# VH and VL mutations in an antibody Fv against a Pedobacter M18 family aminopeptidase

The surface this antibody covers is a mix of greasy and charged: a hydrophobic patch made of valines, an isoleucine and a leucine, edged by several lysines and a couple of glutamates. The target is an M18 family aminopeptidase from Pedobacter, and the sequence used may be only one domain of it. All the structures and binding changes below came out of a computer model; nothing was measured at the bench.

Target sequence: MENIIQQINQKYEGEINHIQKVGKVEISITLNRDVKTADFAQKLQDDLVKIIDELTIVKINIVDADGNLCDTFSSNQ

Starting Fv, VH then VL: VH: QVHLVQSGAEVKEPGSSVTVSCKASGGTFRRNAISWVRQAPGQGLEWMGGILPKYGATTSAQRFQGRVTFTADESTTTVYMDLSSLRSDDTAVYYCARHLFAGLDDDGKLYLGELDSWGQGTLVTVSS VL: EIVMTQSPATLSLSSGERATLSCRASRSVSNYLAWYQQKPGQAPRLLIYDASRLATGFSARFAGSGSGTEFTLTISSLQSEDSAIYYCQQSGDDSPWTFGQGTKVEIK

The predicted pose of the binder on its target:
Amino acid sequence: MENIIQQINQKYEGEINHIQKVGKVEISITLNRDVKTADFAQKLQDDLVKIIDELTIVKINIVDADGNLCDTFSSNQ
Amino acid sequence: QVHLVQSGAEVKEPGSSVTVSCKASGGTFRRNAISWVRQAPGQGLEWMGGILPKYGATTSAQRFQGRVTFTADESTTTVYMDLSSLRSDDTAVYYCARHLFAGLDDDGKLYLGELDSWGQGTLVTVSS
Amino acid sequence: EIVMTQSPATLSLSSGERATLSCRASRSVSNYLAWYQQKPGQAPRLLIYDASRLATGFSARFAGSGSGTEFTLTISSLQSEDSAIYYCQQSGDDSPWTFGQGTKVEIK
């Protein structure tokens, strides 16, 4: 999990406020203010195959700067 | 939408084995794990274990380890539960059920979430 | 193993009343708790997932709440078709993913 978190933080530097592990296979990504959450969620969802091994499942929550849950998806969809 | 159809009721002698089948239709067989949950007459639900068919990854509750085996046949989209050394207290309805959310965690262990589709149940009676 | 404890064992109420069902975990399961409805002779149906999210096909009369170790299922206006046994199940950690013993809801 921490390796996956580091890769996401590095790839999207400047857009992510922080990433938190919220379950055994679940992370929550809080975005910086003024990041368009739908655009970020789609971009990350398209990139997941390059970041996360196909055998590993990670549930991802996208949270805006105000703490609102905006999207949820998983690596194996 | 996934539909799960199980094999028919069985009457077994103590010490024998039983195989219950669960055929999945609809959805993507390889993407969803199947668990087995049993319910003794008048009792609650008990999770027994599960399988992710594509990789044959399995997990089982400790109390069934050594007696239960889960297998899958991708060509027929069918999973199987084999329970051996049957006792009278194994009399129950056995359900297969699909996990909407499942996969391997960072340790390579099977993780299974909520059960969103259930088979009709298979009554297994072990004579006393 | 995480032990799930439900109360009451039986809840007998009149149509239109508010039903409150409790589920307690022996260790924190965060929000990884599901509720299932089981009617006589039928398989269970997923009712609530992630502690508070209503499954497709259920009325908004059903609401889940709680986190950590204490969870509640509420039926705001009990209907005759809600007569069933309700089970909670946790998926907060490694296997086994355990069920509570159930709460039977009866209509007087």

Residues are numbered sequentially along each chain, not by an antibody scheme. On the target, V25, I57 and L55 supplied most of the greasy surface, while K24 and K59 supplied positive charge. In the starting design, VH F101 lay across V25, I57, K59 and S74, and VH Y111 covered K24 and V25. VH L104 paired backbone to backbone with L55 and I57. Salt bridges ran from VH D105 and VL D94 to K24, and from VL D50 to K59. Each mutant below is compared with the current lead, meaning the best design up to that point.

## VH A102->V with VH Y111->D

Both positions are in CDR-H3. The backbone of A102 hydrogen-bonded to target N76, and the Y111 side chain lay against K24 and V25. The mutations added a little greasy bulk at 102 and replaced an aromatic ring with a short acid at 111.

This mutant was predicted to diminish binding, so the starting design stayed the current lead. The model did not place the new side chains reliably enough to read their contacts. A likely factor is the loss of the ring's broad surface over V25, which aspartate's charge near K24 may not have repaid.

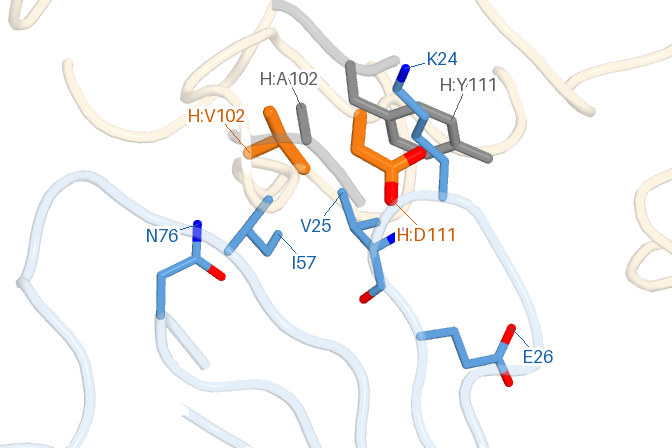
Close-up of VH Y111->D and VH A102->V, the mutant laid onto the earlier design's pose, with the old side chains gray, the new ones orange, and target residues K24, V25, E26, I57 and N76 blue. In every panel, a dashed line is a polar contact in that particular model; the text follows the consensus of the predictions, so the two can differ.

## VH F101->M with VL R53->K

VH F101 in CDR-H3 packed against V25, I57, K59 and S74. VL R53 in CDR-L2 sat at the margin, making only slight contact with L69. One mutation swapped an aromatic for a flexible greasy chain; the other kept a positive charge on a different side chain.

The pair was predicted to boost binding, and this mutant became the current lead. The contacts do not explain why: M101 now packed only on I57, and K53 sat near K59, a pairing of like charges. Nothing here separates the two mutations.

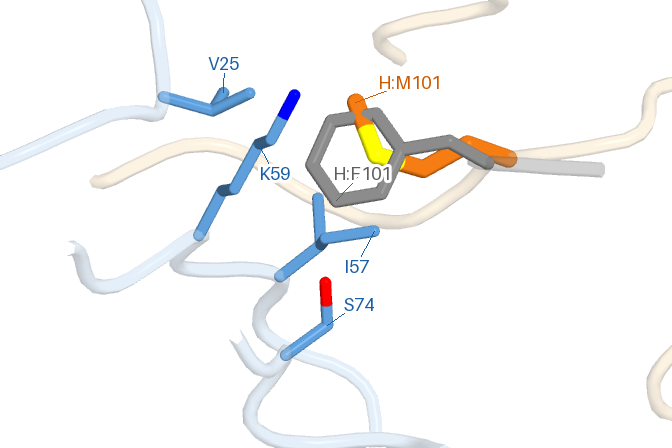
Close-up of VH F101->M, with target residues V25, I57, K59 and S74.

## VL G92->L with VL D93->S

These neighbors in CDR-L3 both sat near target K24 without touching it much. The mutations put a greasy side chain at 92 and removed the negative charge at 93.

The predicted effect was negative, and the current lead was kept. No trustworthy new contacts could be read. Losing an acid beside a lysine may have contributed, though the bulk added at 92 could matter just as much.

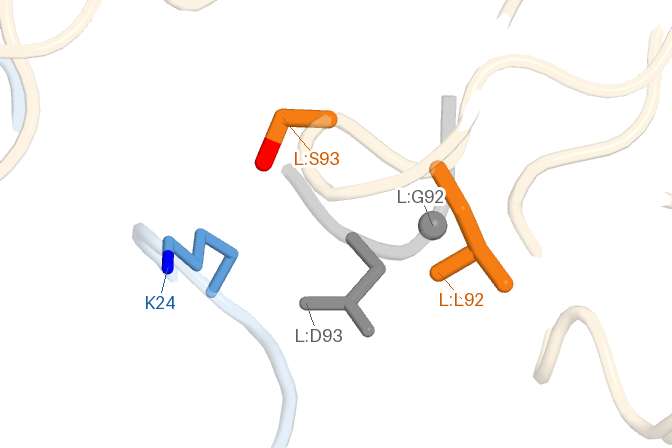
Close-up of VL D93->S and VL G92->L, with target residue K24.

## VH Y111->W with VL D50->H

VH Y111 still packed on K24 and V25, and VL D50 in CDR-L2 still formed its salt bridge with K59. Tryptophan kept the aromatic character at 111 but was larger, while histidine gave up the acid at 50.

Here the model expected a large loss of binding, and the current lead did not change. The new side chains had no dependable placement. Removing the negative charge that faced K59 is a plausible cause, but the larger ring at 111 cannot be cleared of blame.

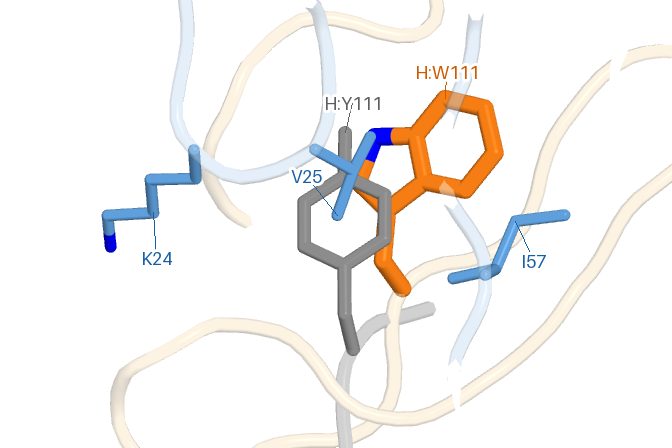
Close-up of VH Y111->W, with target residues K24, V25 and I57.

## VH A102->M with VH L104->V

A102 offered its backbone to N76. L104 did two jobs: its backbone paired with L55 and I57, and its side chain packed on L55. The mutations lengthened the side chain at 102 and shortened the one at 104.

This mutant was predicted to bind far more weakly, leaving the current lead in place. Its interface was modelled too uncertainly to list new contacts. Valine's smaller side chain may have covered less of L55, but the two changes were not tested apart.

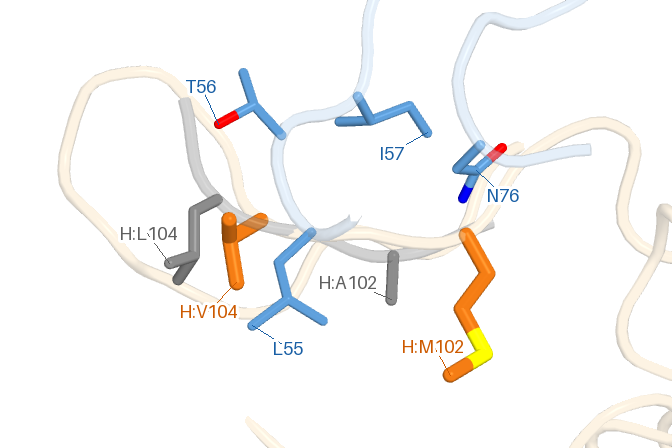
Close-up of VH L104->V and VH A102->M, with target residues L55, T56, I57 and N76.

## VH A102->T, VH K109->R and VL D93->Q

A102 again held N76 through its backbone. VH K109 stood close to K24, like charge facing like charge, and VL D93 made slight contact with the same lysine. Arginine preserved the positive charge at 109, while glutamine removed the negative one at 93.

The three together were predicted to diminish binding severely, and the current lead stood. No new contacts could be assigned with confidence. The charge balance around K24 offers a tentative reason: an awkward positive charge stayed and a helpful negative one went.

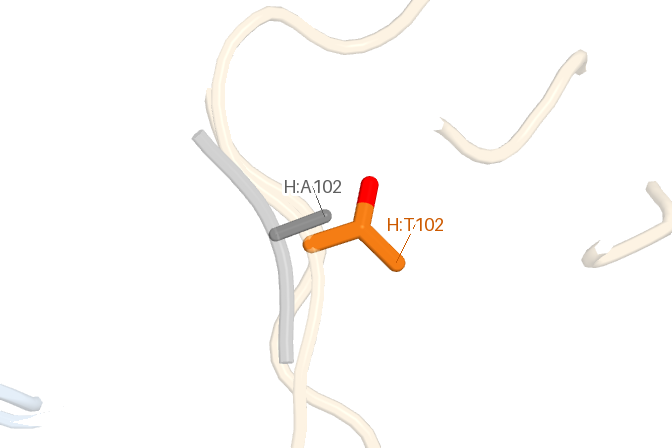
Close-up of VH A102->T; no target residue is close enough to be drawn.

## VL D50->L with VL G92->Y

VL D50 was bonded to K59 through opposite charges, and VL G92 lay beside K24 with little contact. Leucine made position 50 greasy and uncharged; tyrosine gave position 92 a large aromatic side chain.

Binding was predicted to suffer, so the current lead carried on. The mutant's contacts could not be read reliably. Leucine cannot answer the charge of K59, which probably counted against it, although the effect of tyrosine at 92 is unknown.

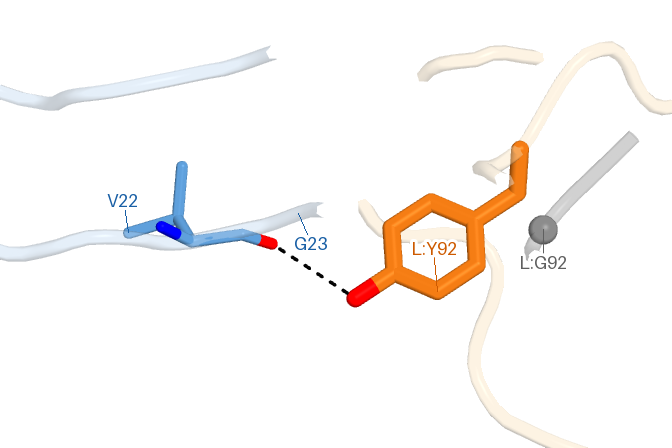
Close-up of VL G92->Y, with target residues V22 and G23.

## VH G103->D with VL Y32->R

VH G103, in the middle of CDR-H3, made light contact with L55, I57 and N76. VL Y32 in CDR-L1 packed on G23 and E26 and hydrogen-bonded to E26. The mutations introduced an acid at the glycine and a positive charge in place of the ring.

The predicted effect was strongly negative, and the current lead was retained. No firm contacts emerged for either new residue. A charged side chain beside greasy L55 and I57 is a reasonable suspect, since glycine had placed no side chain there at all.

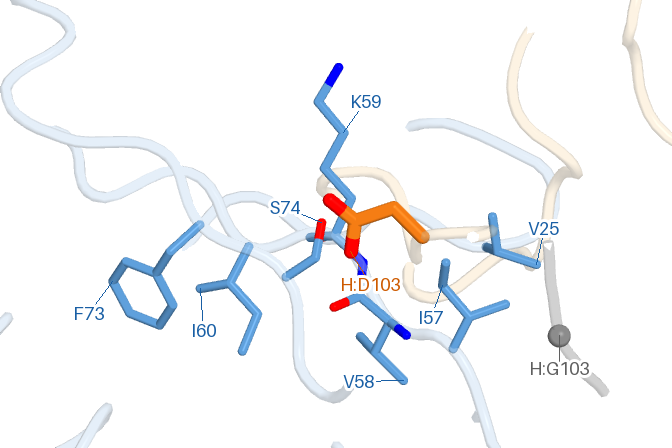
Close-up of VH G103->D, the mutant laid onto the earlier design's pose, with target residues V25, I57, V58, K59, I60, F73 and S74.

## VH R31->N with VL Y32->F

VH R31 in CDR-H1 made a salt bridge with target E54. VL Y32 still packed on G23 and E26, with its hydrogen bond to E26. Asparagine removed the charge at 31, and phenylalanine removed only the hydroxyl at 32.

This mutant was predicted to improve binding and became the current lead. N31 had no steady partner, while F32 packed on E26 and K59. Elsewhere, VH D106 gained a salt bridge with K21 and M101 reached K59, but VH D105 lost its salt bridge with K24. The new bond to K21 may have helped outweigh the losses; which mutation mattered is unresolved.

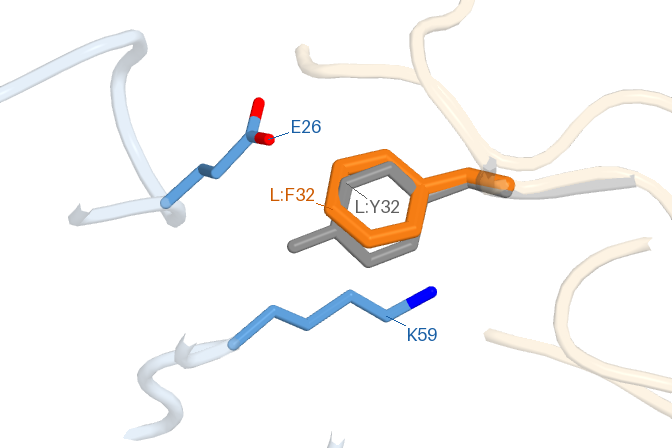
Close-up of VL Y32->F, the old binder laid onto the new pose, with target residues E26 and K59.

## VH N31->R with VH D106->T

The first mutation restored the original arginine at a position that now had no steady contact. The second altered a busy residue: D106 packed on M1, K21 and K24, bonded to the backbone of M1, held K21 by charge, and paired with K24 backbone to backbone.

The mutant was predicted to bind less well, so the current lead was unchanged. R31 found no steady contact, and T106 kept only its packing on M1. Threonine has neither aspartate's charge nor much greasy surface, which may be why so little remained.

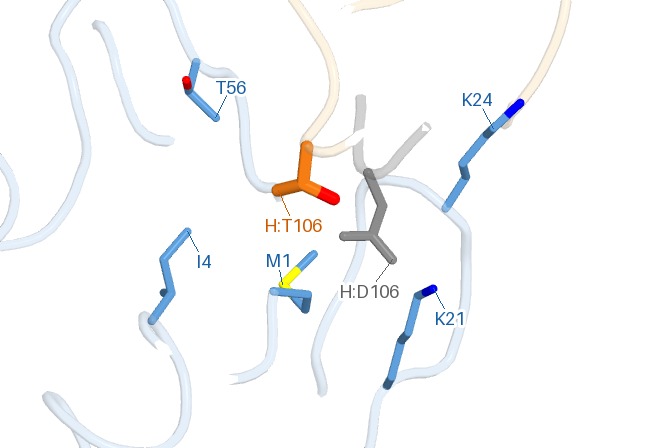
Close-up of VH D106->T, with target residues M1, I4, K21, K24 and T56.

## VH Y55->V, VH M101->F and VH D106->L

Y55 in CDR-H2 packed on L55 of the target. M101 packed on I57, K59 and S74, and D106 had the contacts just described. Valine was smaller than tyrosine, phenylalanine restored the original residue at 101, and leucine exchanged charge for greasy bulk at 106.

Together they were predicted to boost binding, and this mutant became the current lead. V55 still packed on L55, and F101 touched I57 alone. L106 gave up the salt bridge with K21 but packed on M1, K24 and V58 and kept its backbone pairing with K24. Greasy contact with M1 and V58 may have compensated for the lost charge, though the three mutations were never separated.

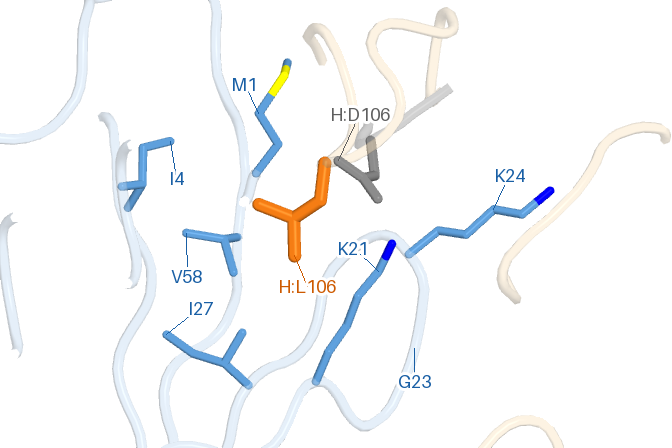
Close-up of VH D106->L, with target residues M1, I4, K21, G23, K24, I27 and V58.

## VH Y111->N with VL D50->G

VH Y111 now packed on V25 and I57, and VL D50 still held K59. Asparagine was smaller and more polar than tyrosine, and glycine left position 50 with no side chain to speak of.

A large drop in binding was predicted, and the current lead remained. The whole pose shifted. N111 kept I57 and hydrogen-bonded to K59 but lost V25, while G50 touched nothing steadily. D105 regained its salt bridge with K24, yet L104 lost L55 and L106 lost K24. The missing acid at 50 and missing ring at 111 both fit the result.

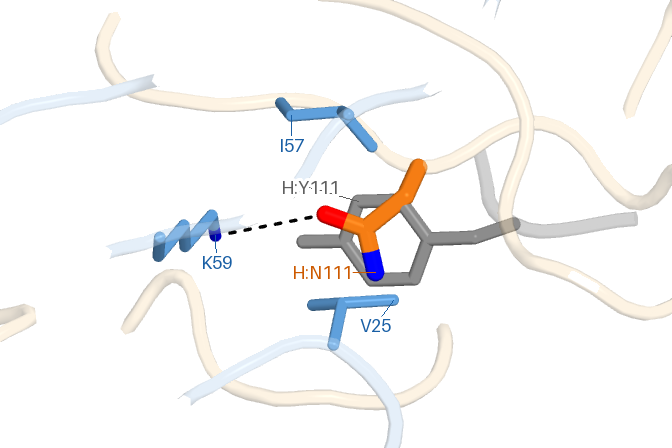
Close-up of VH Y111->N, with target residues V25, I57 and K59.

## VH D105->P with VH L106->D

D105 packed on K24. L106 packed on M1, K24 and V58 and paired with K24 through its backbone. Proline removed an acid at 105, and aspartate returned at 106.

The model predicted much weaker binding, and the current lead held its place. P105 packed on K24, V25 and I57, but D106 kept only a hydrogen bond to the backbone of M1. V55 and L104 both lost L55. Replacing a greasy side chain with a charged one probably cost packing at 106, and the share due to proline is unclear.

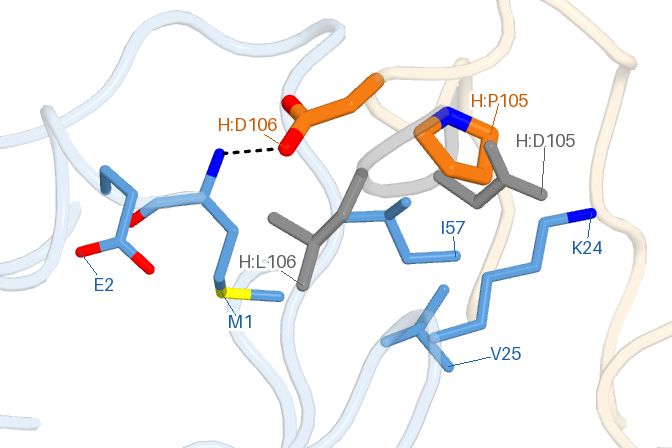
Close-up of VH L106->D and VH D105->P, the old binder laid onto the new pose, with target residues M1, E2, K24, V25 and I57.

## VH L104->Y with VL S30->F

L104 packed on L55 and paired with L55 and I57 through its backbone. VL S30 in CDR-L1 hydrogen-bonded to E26. Both mutations brought in a larger, aromatic side chain.

The predicted effect was positive, and this mutant became the current lead. Y104 preserved every contact of the leucine, while F30 traded E26 for packing on V22 and G23. VL D93 also gained a salt bridge with K24, although V55 lost L55. The extra aromatic surface is a plausible reason, without showing which ring contributed more.

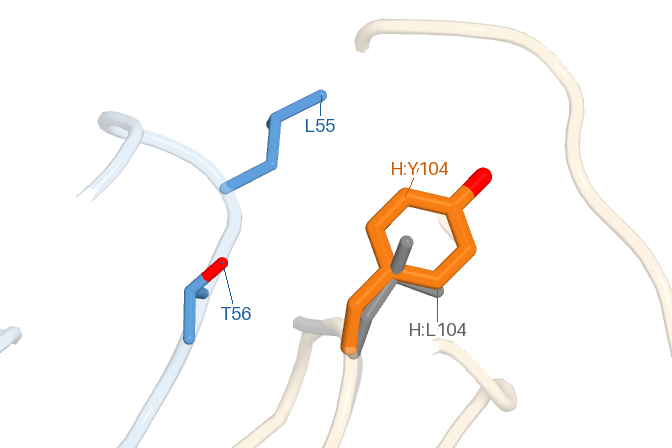
Close-up of VH L104->Y, with target residues L55 and T56.

## VH G103->N with VL D94->N

VH G103 lay lightly against L55 and I57, and VL D94 formed a salt bridge with K24. One mutation gave the glycine a polar side chain; the other removed a negative charge with little change in size.

Predicted binding fell sharply, so the current lead was not replaced. The model gave no reliable contacts for either asparagine. Loss of the charge facing K24 is a likely contributor, as is a polar group beside greasy residues at 103.

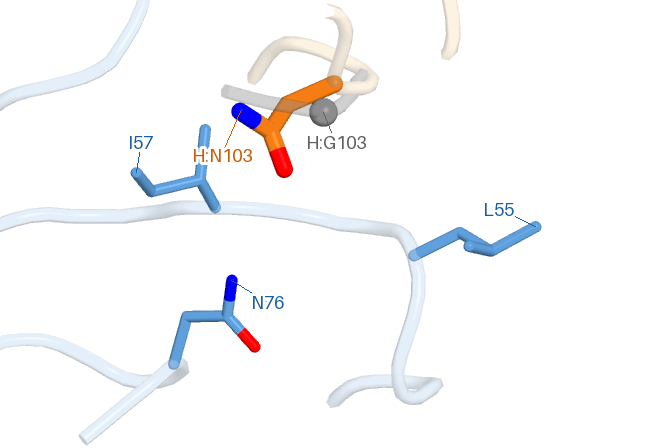
Close-up of VH G103->N, with target residues L55, I57 and N76.

## The final design

The best design overall was the mutant that introduced VH Y104 and VL F30. Relative to the start, it carried VH R31->N, Y55->V, L104->Y and D106->L, and VL S30->F, Y32->F and R53->K. Its predicted improvement over the starting design was large.

Final Fv, VH then VL: VH: QVHLVQSGAEVKEPGSSVTVSCKASGGTFRNNAISWVRQAPGQGLEWMGGILPKVGATTSAQRFQGRVTFTADESTTTVYMDLSSLRSDDTAVYYCARHLFAGYDLDGKLYLGELDSWGQGTLVTVSS VL: EIVMTQSPATLSLSSGERATLSCRASRSVFNFLAWYQQKPGQAPRLLIYDASKLATGFSARFAGSGSGTEFTLTISSLQSEDSAIYYCQQSGDDSPWTFGQGTKVEIK

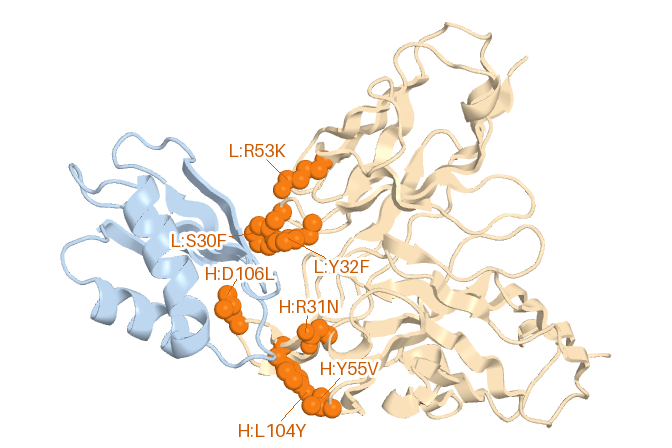
The whole final complex, with the target pale blue, the binder pale orange, and side chains that differ from the start shown as orange spheres.

## What this target wants from a binder

The predictions favored greasy and aromatic side chains over the center of the site. In the final model, VH F101 and Y111 covered V25 and I57, VH Y104 sat on L55, VH L106 reached V25 and V58, and VL F30 and F32 covered V22, G23, V25 and E26. Tyrosine at VH 111 looked hard to replace, since aspartate, tryptophan and asparagine all appeared in weaker-predicted mutants. Position 101 was less clear: methionine and phenylalanine each arrived in a mutant predicted to be better.

Around that center, the lysines called for acids. VL D50 answered K59, and histidine, leucine and glycine there all accompanied predicted losses. VL D93 and D94 and VH D107 answered K24, with D107 also reaching K21; D107 itself was never varied.

The predictions advise against added side chains at VH G103, bulkier residues at VH A102 or VL G92, and proline at VH 105. These warnings stay provisional, because every mutant combined at least two mutations.